A lone histidine, just past a pair of aspartates and a tyrosine, sat in the middle of the site on this target, an invasin domain 3-containing protein from Escherichia albertii. The binder was a nanobody, numbered here sequentially along its chain.

Target sequence: MSLNSAITLDRTEYAAGELITVTVTLRDAQGNAVPDGAALLSGSSVTVEGADGPSGSWTGTDGTYTATWRAKTAGDDYHATLKL

Starting nanobody: EVQLLESGGGLVQPGGSLRLSCAASGRTDSIGIMGWFRQAPGKGREFVATIHWSGDITYYGDSVKGRFTISRDNSKNTAYLQMNSLRAEDTAVYYCAAADGLITLTRRPGYYDYWGQGTQVTVSS

Here is the predicted structure of the unmutated complex.
Amino acid sequence: MSLNSAITLDRTEYAAGELITVTVTLRDAQGNAVPDGAALLSGSSVTVEGADGPSGSWTGTDGTYTATWRAKTAGDDYHATLKL
Amino acid sequence: EVQLLESGGGLVQPGGSLRLSCAASGRTDSIGIMGWFRQAPGKGREFVATIHWSGDITYYGDSVKGRFTISRDNSKNTAYLQMNSLRAEDTAVYYCAAADGLITLTRRPGYYDYWGQGTQVTVSS
Repeated sequence: MSLNSAITLDRTEYAAGELITVTVTLRDAQGNAVPDGAALLSGSSVTVEGADGPSGSWTGTDGTYTATWRAKTAGDDYHATLKL
Repeated sequence: EVQLLESGGGLVQPGGSLRLSCAASGRTDSIGIMGWFRQAPGKGREFVATIHWSGDITYYGDSVKGRFTISRDNSKNTAYLQMNSLRAEDTAVYYCAAADGLITLTRRPGYYDYWGQGTQVTVSS
């Protein structure tokens, strides 16, 4: 495996103004869940082009964390990227 | 520092099949997604398929859904495109692409960091 972590969106298509839920799973080099990952994800670590957000804090435990963005326009081509 | 090399292109009759391979070399440990795009003469580059590093999550262009299957073998750092039920409109140069880091699957070529040189697929009677 070249990576141990992942990022996903909850839908493939959104209406204008609809919430986009982004899920990040964080794993260390040994594949263990990263505790306290919400703090690591705060700020500008995750971007969703074309959406406003995040609309609050990252939440979650044991390596699985979520936050929401709001789609500016209707579309099926939203993407999330994570840089740590 | 990642190099992508496509293979498996060629001439095939309508209704036939081909399997394309894309071998990644260099610093491949952080490649999050690999995909295929194609470009027919006089047309823009069209998204074909993309696959997450986990191998379980895929995304297909509408024109190929149900006929093409993307897969990958992480032990070989290689992505595959199985192309079945080929049609004349599938004729194109097929490009492999890859992106570093954690990224959701995308059909936008601008999100892909590395590109191969392309392999020609021709579907003709």

That histidine, the target's His79, lay in a stretch running from Asp76 to Leu82, beside the strand from Ala6 to Leu9. The nanobody's CDR3 ran along both, while its Trp53 in CDR2 rested against the target's N-terminus. All structures and effects on binding described here came from prediction, not experiment. Each trial altered the best design so far, called the reference.

## Trial 1: Position 108

The first substitution was arginine 108 to phenylalanine, in CDR3. The arginine had formed salt bridges with the target's Glu49 and Asp77, hydrogen-bonded to the Asp77 backbone and leaned on His79. The variant scored below the starting design and was dropped. It could not be placed reliably on the target, plausibly because an uncharged ring offered nothing to those carboxylates.

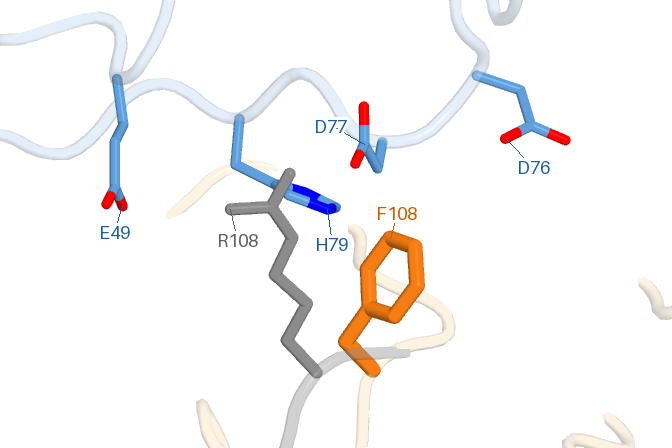
Arginine 108 to phenylalanine near Glu49, Asp76, Asp77 and His79, with the old side chain gray, the new one orange and target residues blue. Only one of the repeated predictions is pictured each time, with dashes for its possible hydrogen bonds; the discussion ignores those that don't recur across predictions.

## Trial 2: Position 102

Next came leucine 102 to isoleucine, at a CDR3 position that packed against the target's Ser5, Ile7 and Leu82 and made a backbone hydrogen bond with Leu82. This design came out ahead in the prediction and became the reference. Isoleucine kept those contacts and added Ala6, although the binder's Arg107 lost its salt bridge to Asp77. Beta-branched side chains favor an extended backbone, which may have suited this strand-like pairing.

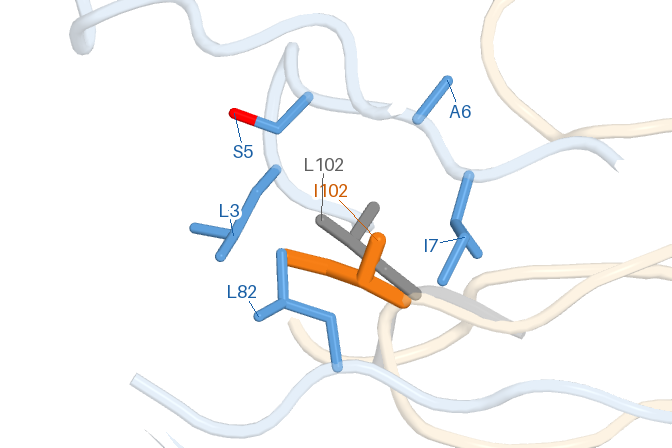
Leucine 102 to isoleucine among the target's Leu3, Ser5, Ala6, Ile7 and Leu82.

## Trial 3: Positions 32 and 107

Glycine 32 to arginine, in CDR1, was paired with arginine 107 to lysine, in CDR3. The glycine had no consistent partner, and the arginine lay against the target's Asp77. The pair was predicted to bind more weakly and was set aside. Arg32 hydrogen-bonded to the target's backbone at Leu3 and Ser5, and Lys107 formed a salt bridge with Asp76. However, the binder's Asp62 also came close to Asp76, and repulsion may have offset the gains. Neither substitution could be blamed alone.

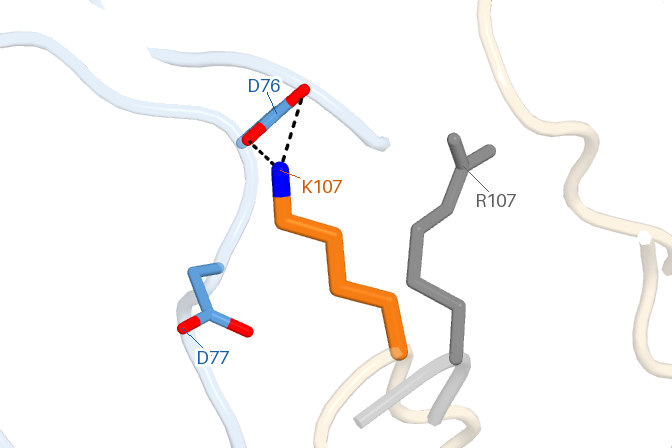
Arginine 107 to lysine beside the target's Asp76 and Asp77.

## Trial 4: Position 111

Tyrosine 111 to alanine removed a CDR3 ring that had hydrogen-bonded to the target's Glu49 and packed against both it and His79. The result fell behind in the prediction, leaving the reference unchanged. No dependable complex emerged, but a methyl group may have been too small to maintain contact here.

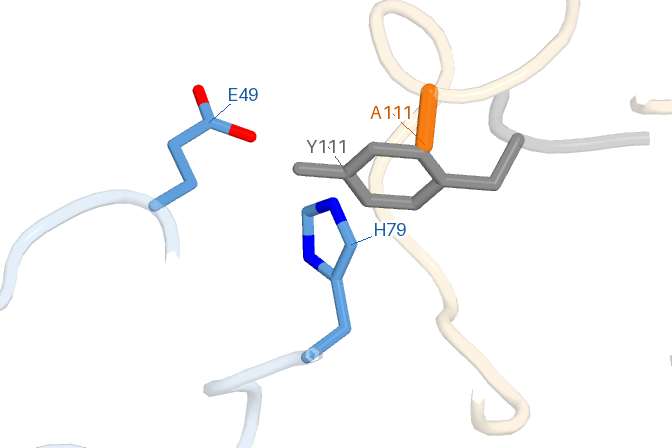
Tyrosine 111 to alanine near the target's Glu49 and His79.

## Trial 5: Position 102

Isoleucine 102 to asparagine put an amide where hydrocarbon had touched the target's Ser5, Ala6, Ile7 and Leu82. Predicted binding was weaker, so isoleucine stayed. Asparagine preserved the backbone bond to Leu82 but none of the packing, and the binder's Thr104 lost a hydrogen bond to His79. The patch around Ile7 and Leu82 seemed to need a nonpolar partner as well as backbone pairing.

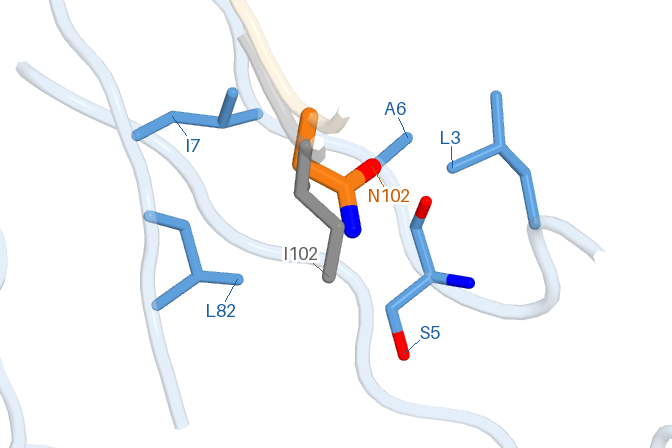
Isoleucine 102 to asparagine with the target's Leu3, Ser5, Ala6, Ile7 and Leu82.

## Trial 6: Position 103

The neighboring CDR3 residue, which lay across the target's His79 and Thr81, was changed from isoleucine 103 to tryptophan. This variant scored far below the reference and was discarded. Its position on the target was uncertain, so the cause could only be inferred: an indole may have been too bulky to sit there while the backbones stayed paired.

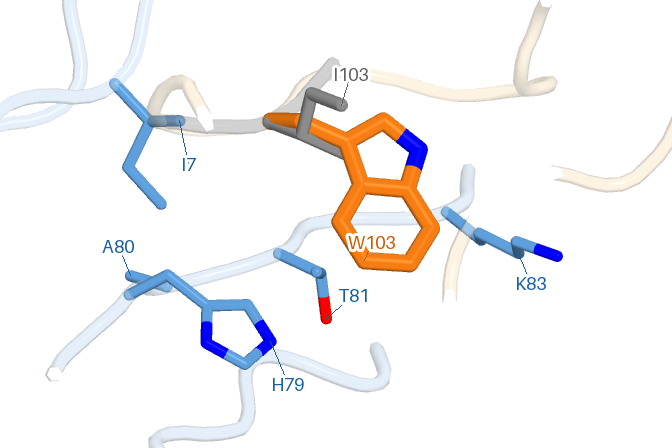
Isoleucine 103 to tryptophan near the target's Ile7, His79, Ala80, Thr81 and Lys83.

## Trial 7: Position 32

Glycine 32 to phenylalanine added a ring to CDR1, where the glycine had made no lasting contact with the target. The design was predicted to bind much more weakly and was not kept. The prediction did not settle on a binding mode. As with arginine earlier, a large side chain may have crowded the target's N-terminus or disturbed a loop shape that relied on glycine.

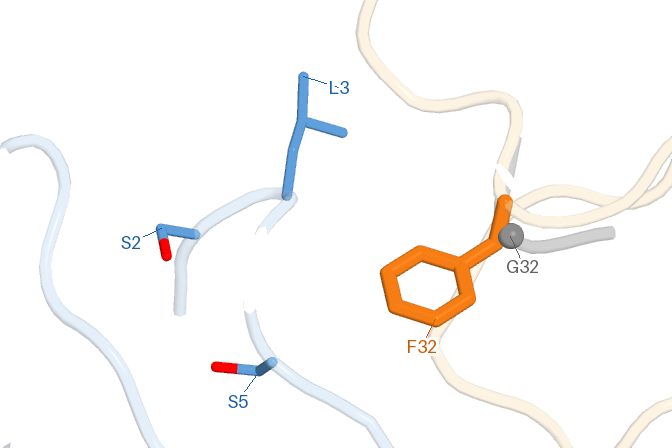
Glycine 32 to phenylalanine near the target's Ser2, Leu3 and Ser5.

## Trial 8: Position 104

Threonine 104 to serine removed a methyl group from the middle of CDR3. The threonine had packed against the target's Ile7, Thr8, Leu9 and Ala80, with hydrogen bonds to His79 and the Ala80 backbone. Serine scored above the reference and replaced it. It retained only the Ile7 packing and the Ala80 bonds, while the binder's Ile57 reached Thr8. The lost contacts did not explain a gain, though a smaller residue may have let the loop settle more comfortably.

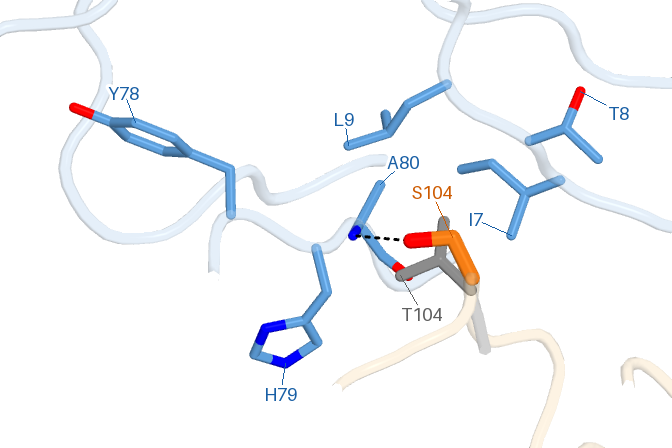
Threonine 104 to serine among the target's Ile7, Thr8, Leu9, Tyr78, His79 and Ala80.

## Trial 9: Positions 59 and 106

Tyrosine 59 to glycine, in CDR2, came with threonine 106 to alanine, in CDR3. The tyrosine had touched the target's Thr12, and the threonine had touched His79. Together they were predicted to bind more tightly, and both were carried forward. Gly59 made no steady contact, Ala106 still met His79, and the binder's Arg107 lost a salt bridge to Asp76. The backbones of the binder's Ser104 and Leu105 gained hydrogen bonds to His79, suggesting a closer fit, but the credit could not be divided.

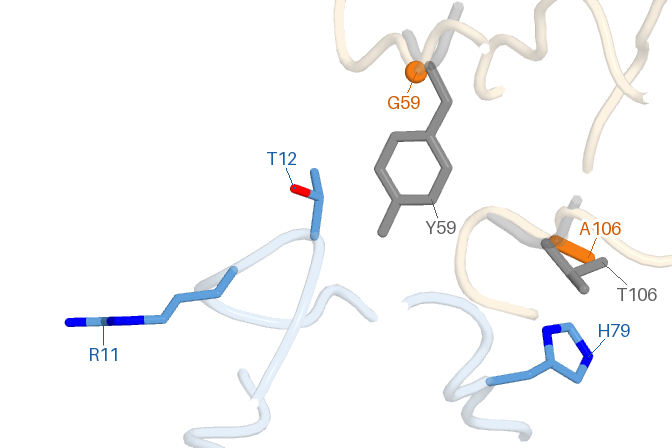
Threonine 106 to alanine and tyrosine 59 to glycine, with the target's Arg11, Thr12 and His79.

## Trial 10: Position 111

Tyrosine 111 to threonine replaced the ring that packed against the target's His79 and hydrogen-bonded to Glu49. The prediction put this variant ahead, making it the reference. Threonine touched only His79. The binder's Arg107 regained its salt bridge to Asp76, while the recent backbone bonds to His79 disappeared, as did one from the binder's Asp29 to the target's Leu3. Glu49 thus seemed dispensable for this position, and threonine may have supplied contact with His79 that alanine could not.

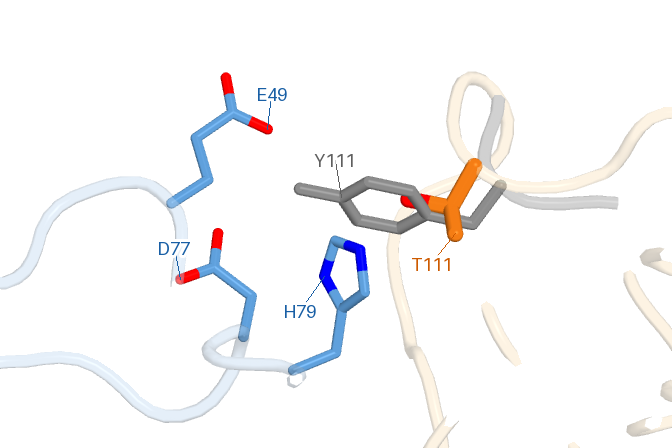
Tyrosine 111 to threonine near the target's Glu49, Asp77 and His79.

## Trial 11: Positions 101 and 111

Glycine 101 to serine was combined with threonine 111 to arginine, both in CDR3. The glycine had only grazed the target's Leu3, and the threonine rested on His79. The combination scored far below the reference and was dropped. Ser101 found no regular partner, while Arg111 packed against His79 and hydrogen-bonded to it. Despite some new contacts elsewhere, the binder's Trp53, Ile103 and Ala106 lost their packing on Asn4, Thr81 and His79, respectively. Either substitution might have unseated the loop.

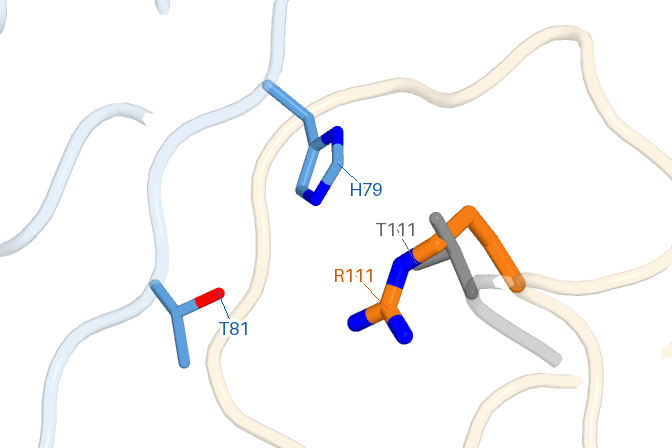
Threonine 111 to arginine beside the target's His79 and Thr81.

## Trial 12: Positions 102 and 104

Isoleucine 102 to leucine and serine 104 to threonine restored the starting residues. The isoleucine had covered the target's Ser5, Ala6, Ile7 and Leu82, and the serine had touched Ile7 and bonded to Ala80. Predicted binding became much weaker, and the reference stood. Leu102 gave up Ala6 and Ile7 for Leu3, while Thr104 again reached Thr8, Leu9 and Ala80. The backbone bonds survived, pointing to side-chain fit as the likely cause, in agreement with the earlier separate trials.

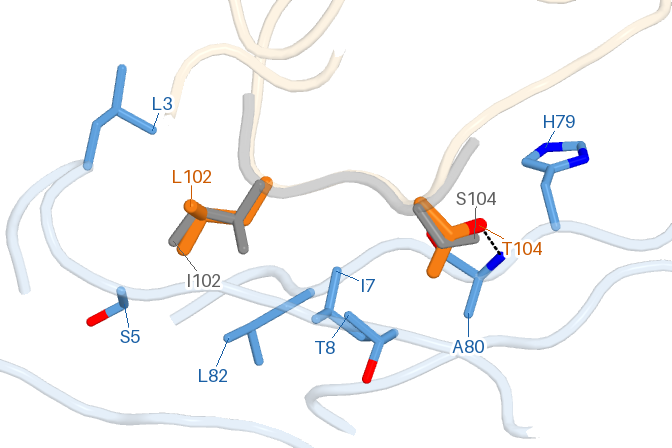
Isoleucine 102 to leucine and serine 104 to threonine, with the target's Leu3, Ser5, Ile7, Thr8, His79, Ala80 and Leu82.

## Trial 13: Positions 104 and 108

Serine 104 to isoleucine accompanied arginine 108 to lysine. The serine had touched the target's Ile7 and hydrogen-bonded to Ala80, and the arginine had held Asp77 in a salt bridge. This design came out far behind in the prediction and went no further. The nanobody shifted: Ile104 only brushed Ile7 and made no bonds to Ala80, and Lys108 touched Asp77 without the salt bridge. A new bridge from the binder's Asp113 to the target's Lys83 evidently did not compensate. Either substitution could have caused the slip.

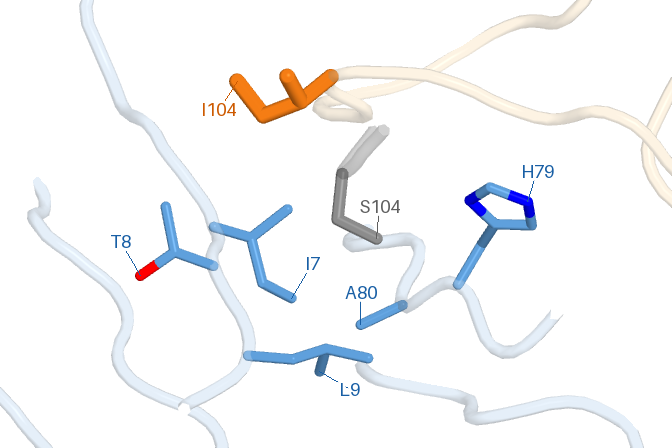
Serine 104 to isoleucine near the target's Ile7, Thr8, Leu9, His79 and Ala80.

## Trial 14: Position 101

Glycine 101 to valine was tried alone, at a spot that had scarcely touched the target's Leu3. It scored far below the reference, so glycine remained. Valine packed against the target's Thr81, but the binder's Arg107 lost its salt bridge to Asp76. Since the Ser101 design had also fared poorly, the loop may have needed a backbone conformation that only glycine adopts easily.

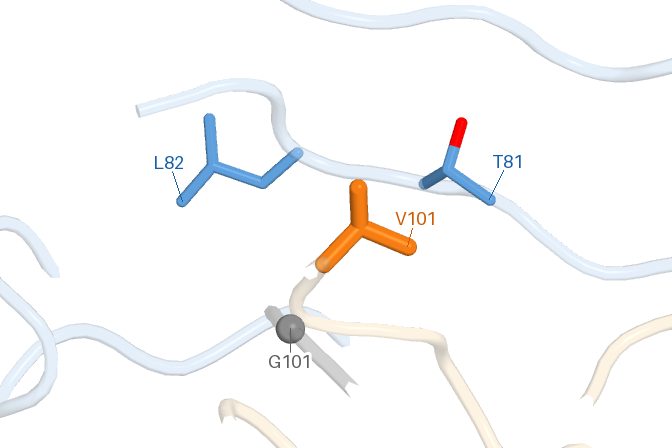
Glycine 101 to valine beside the target's Thr81 and Leu82.

## Trial 15: Position 103

Isoleucine 103 to leucine moved the branch point of the side chain spanning the target's His79 and Thr81. The variant was predicted to bind more weakly and was not adopted. Leucine kept Thr81 but lost His79. Taken with the tryptophan result, this suggested that shape mattered here beyond hydrophobicity.

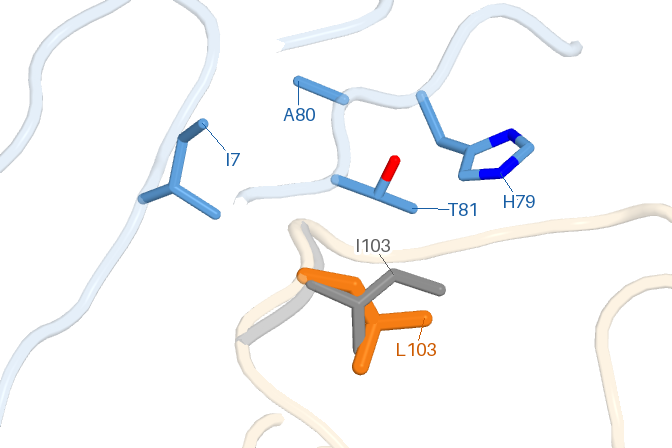
Isoleucine 103 to leucine near the target's Ile7, His79, Ala80 and Thr81.

## Trial 16: Position 104

Serine 104 to aspartate introduced a charge where the serine had touched the target's Ile7 and bonded to the Ala80 backbone. The prediction placed it far behind, and serine was retained. Aspartate packed against Thr8, Leu9 and His79 instead, keeping the backbone pairing with Ala80 but losing the other hydrogen bond. The binder's Arg107 also lost contacts with Asp76. A carboxylate cannot donate a hydrogen bond as a hydroxyl does, and was probably costly to bury.

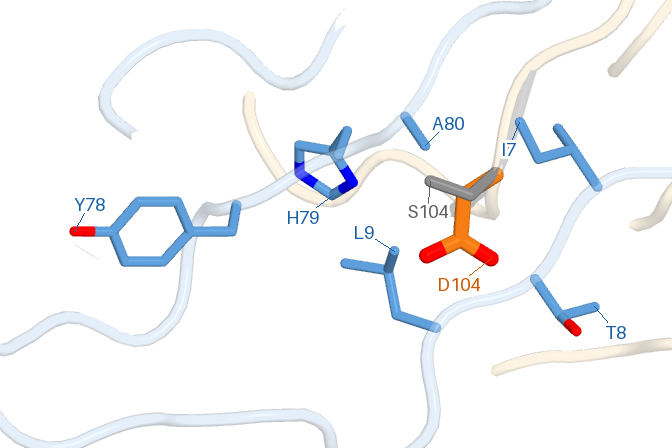
Serine 104 to aspartate among the target's Ile7, Thr8, Leu9, Tyr78, His79 and Ala80.

## Trial 17: Position 105

Leucine 105 to threonine altered a CDR3 residue in only glancing contact with the target's Tyr78 and His79. It scored below the reference, and leucine stayed. Threonine touched them just as lightly, but the binder's Ser104 lost its packing on Ile7. The contacts explained little, although leucine may have helped support the loop.

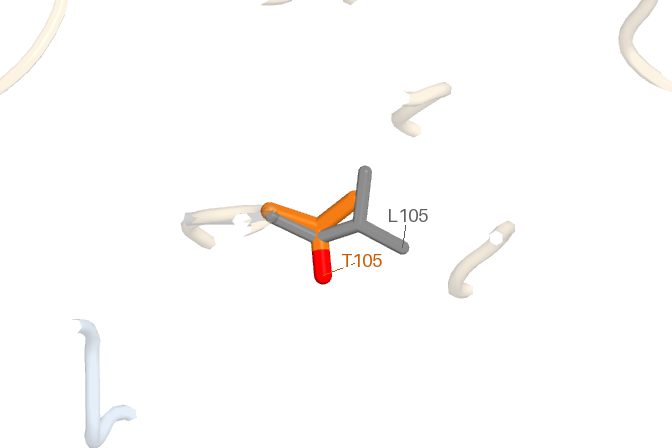
Leucine 105 to threonine, with no target residue near enough to be drawn.

## What the target wanted

The best design was the reference from trial 10, carrying Gly59, Ile102, Ser104, Ala106 and Thr111. It scored far above the starting nanobody, with a confidently predicted interface.

Final nanobody: EVQLLESGGGLVQPGGSLRLSCAASGRTDSIGIMGWFRQAPGKGREFVATIHWSGDITGYGDSVKGRFTISRDNSKNTAYLQMNSLRAEDTAVYYCAAADGIISLARRPGTYDYWGQGTQVTVSS

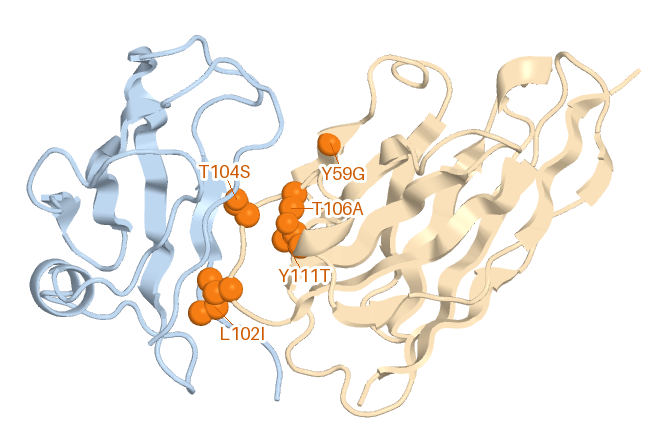
The final complex, with the target pale blue, the binder pale orange and side chains that differ from the start as orange spheres.

The predictions favored a CDR3 paired backbone to backbone with the target's Ala80 and Leu82. Along it, they preferred isoleucine at binder position 102 for the patch around Ile7 and Leu82, isoleucine at 103 across His79 and Thr81, and a small hydroxyl at 104. The binder's Ala106 and Thr111 completed the packing on His79, though alanine was only tested alongside Gly59. Arginines at 107 and 108 met the target's Asp76 and Asp77, and Trp53, never varied, covered Leu3 and Asn4.

The predictions also favored keeping the binder's glycines at 32 and 101 and its leucine at 105, despite their sparse contacts. They argued against a polar residue at 102, bulk at 103, extra size or negative charge at 104, loss of charge at 108, and trimming 111 to alanine. Added contacts often accompanied lower scores, and what seemed to count was a close fit of CDR3 along the target's backbone.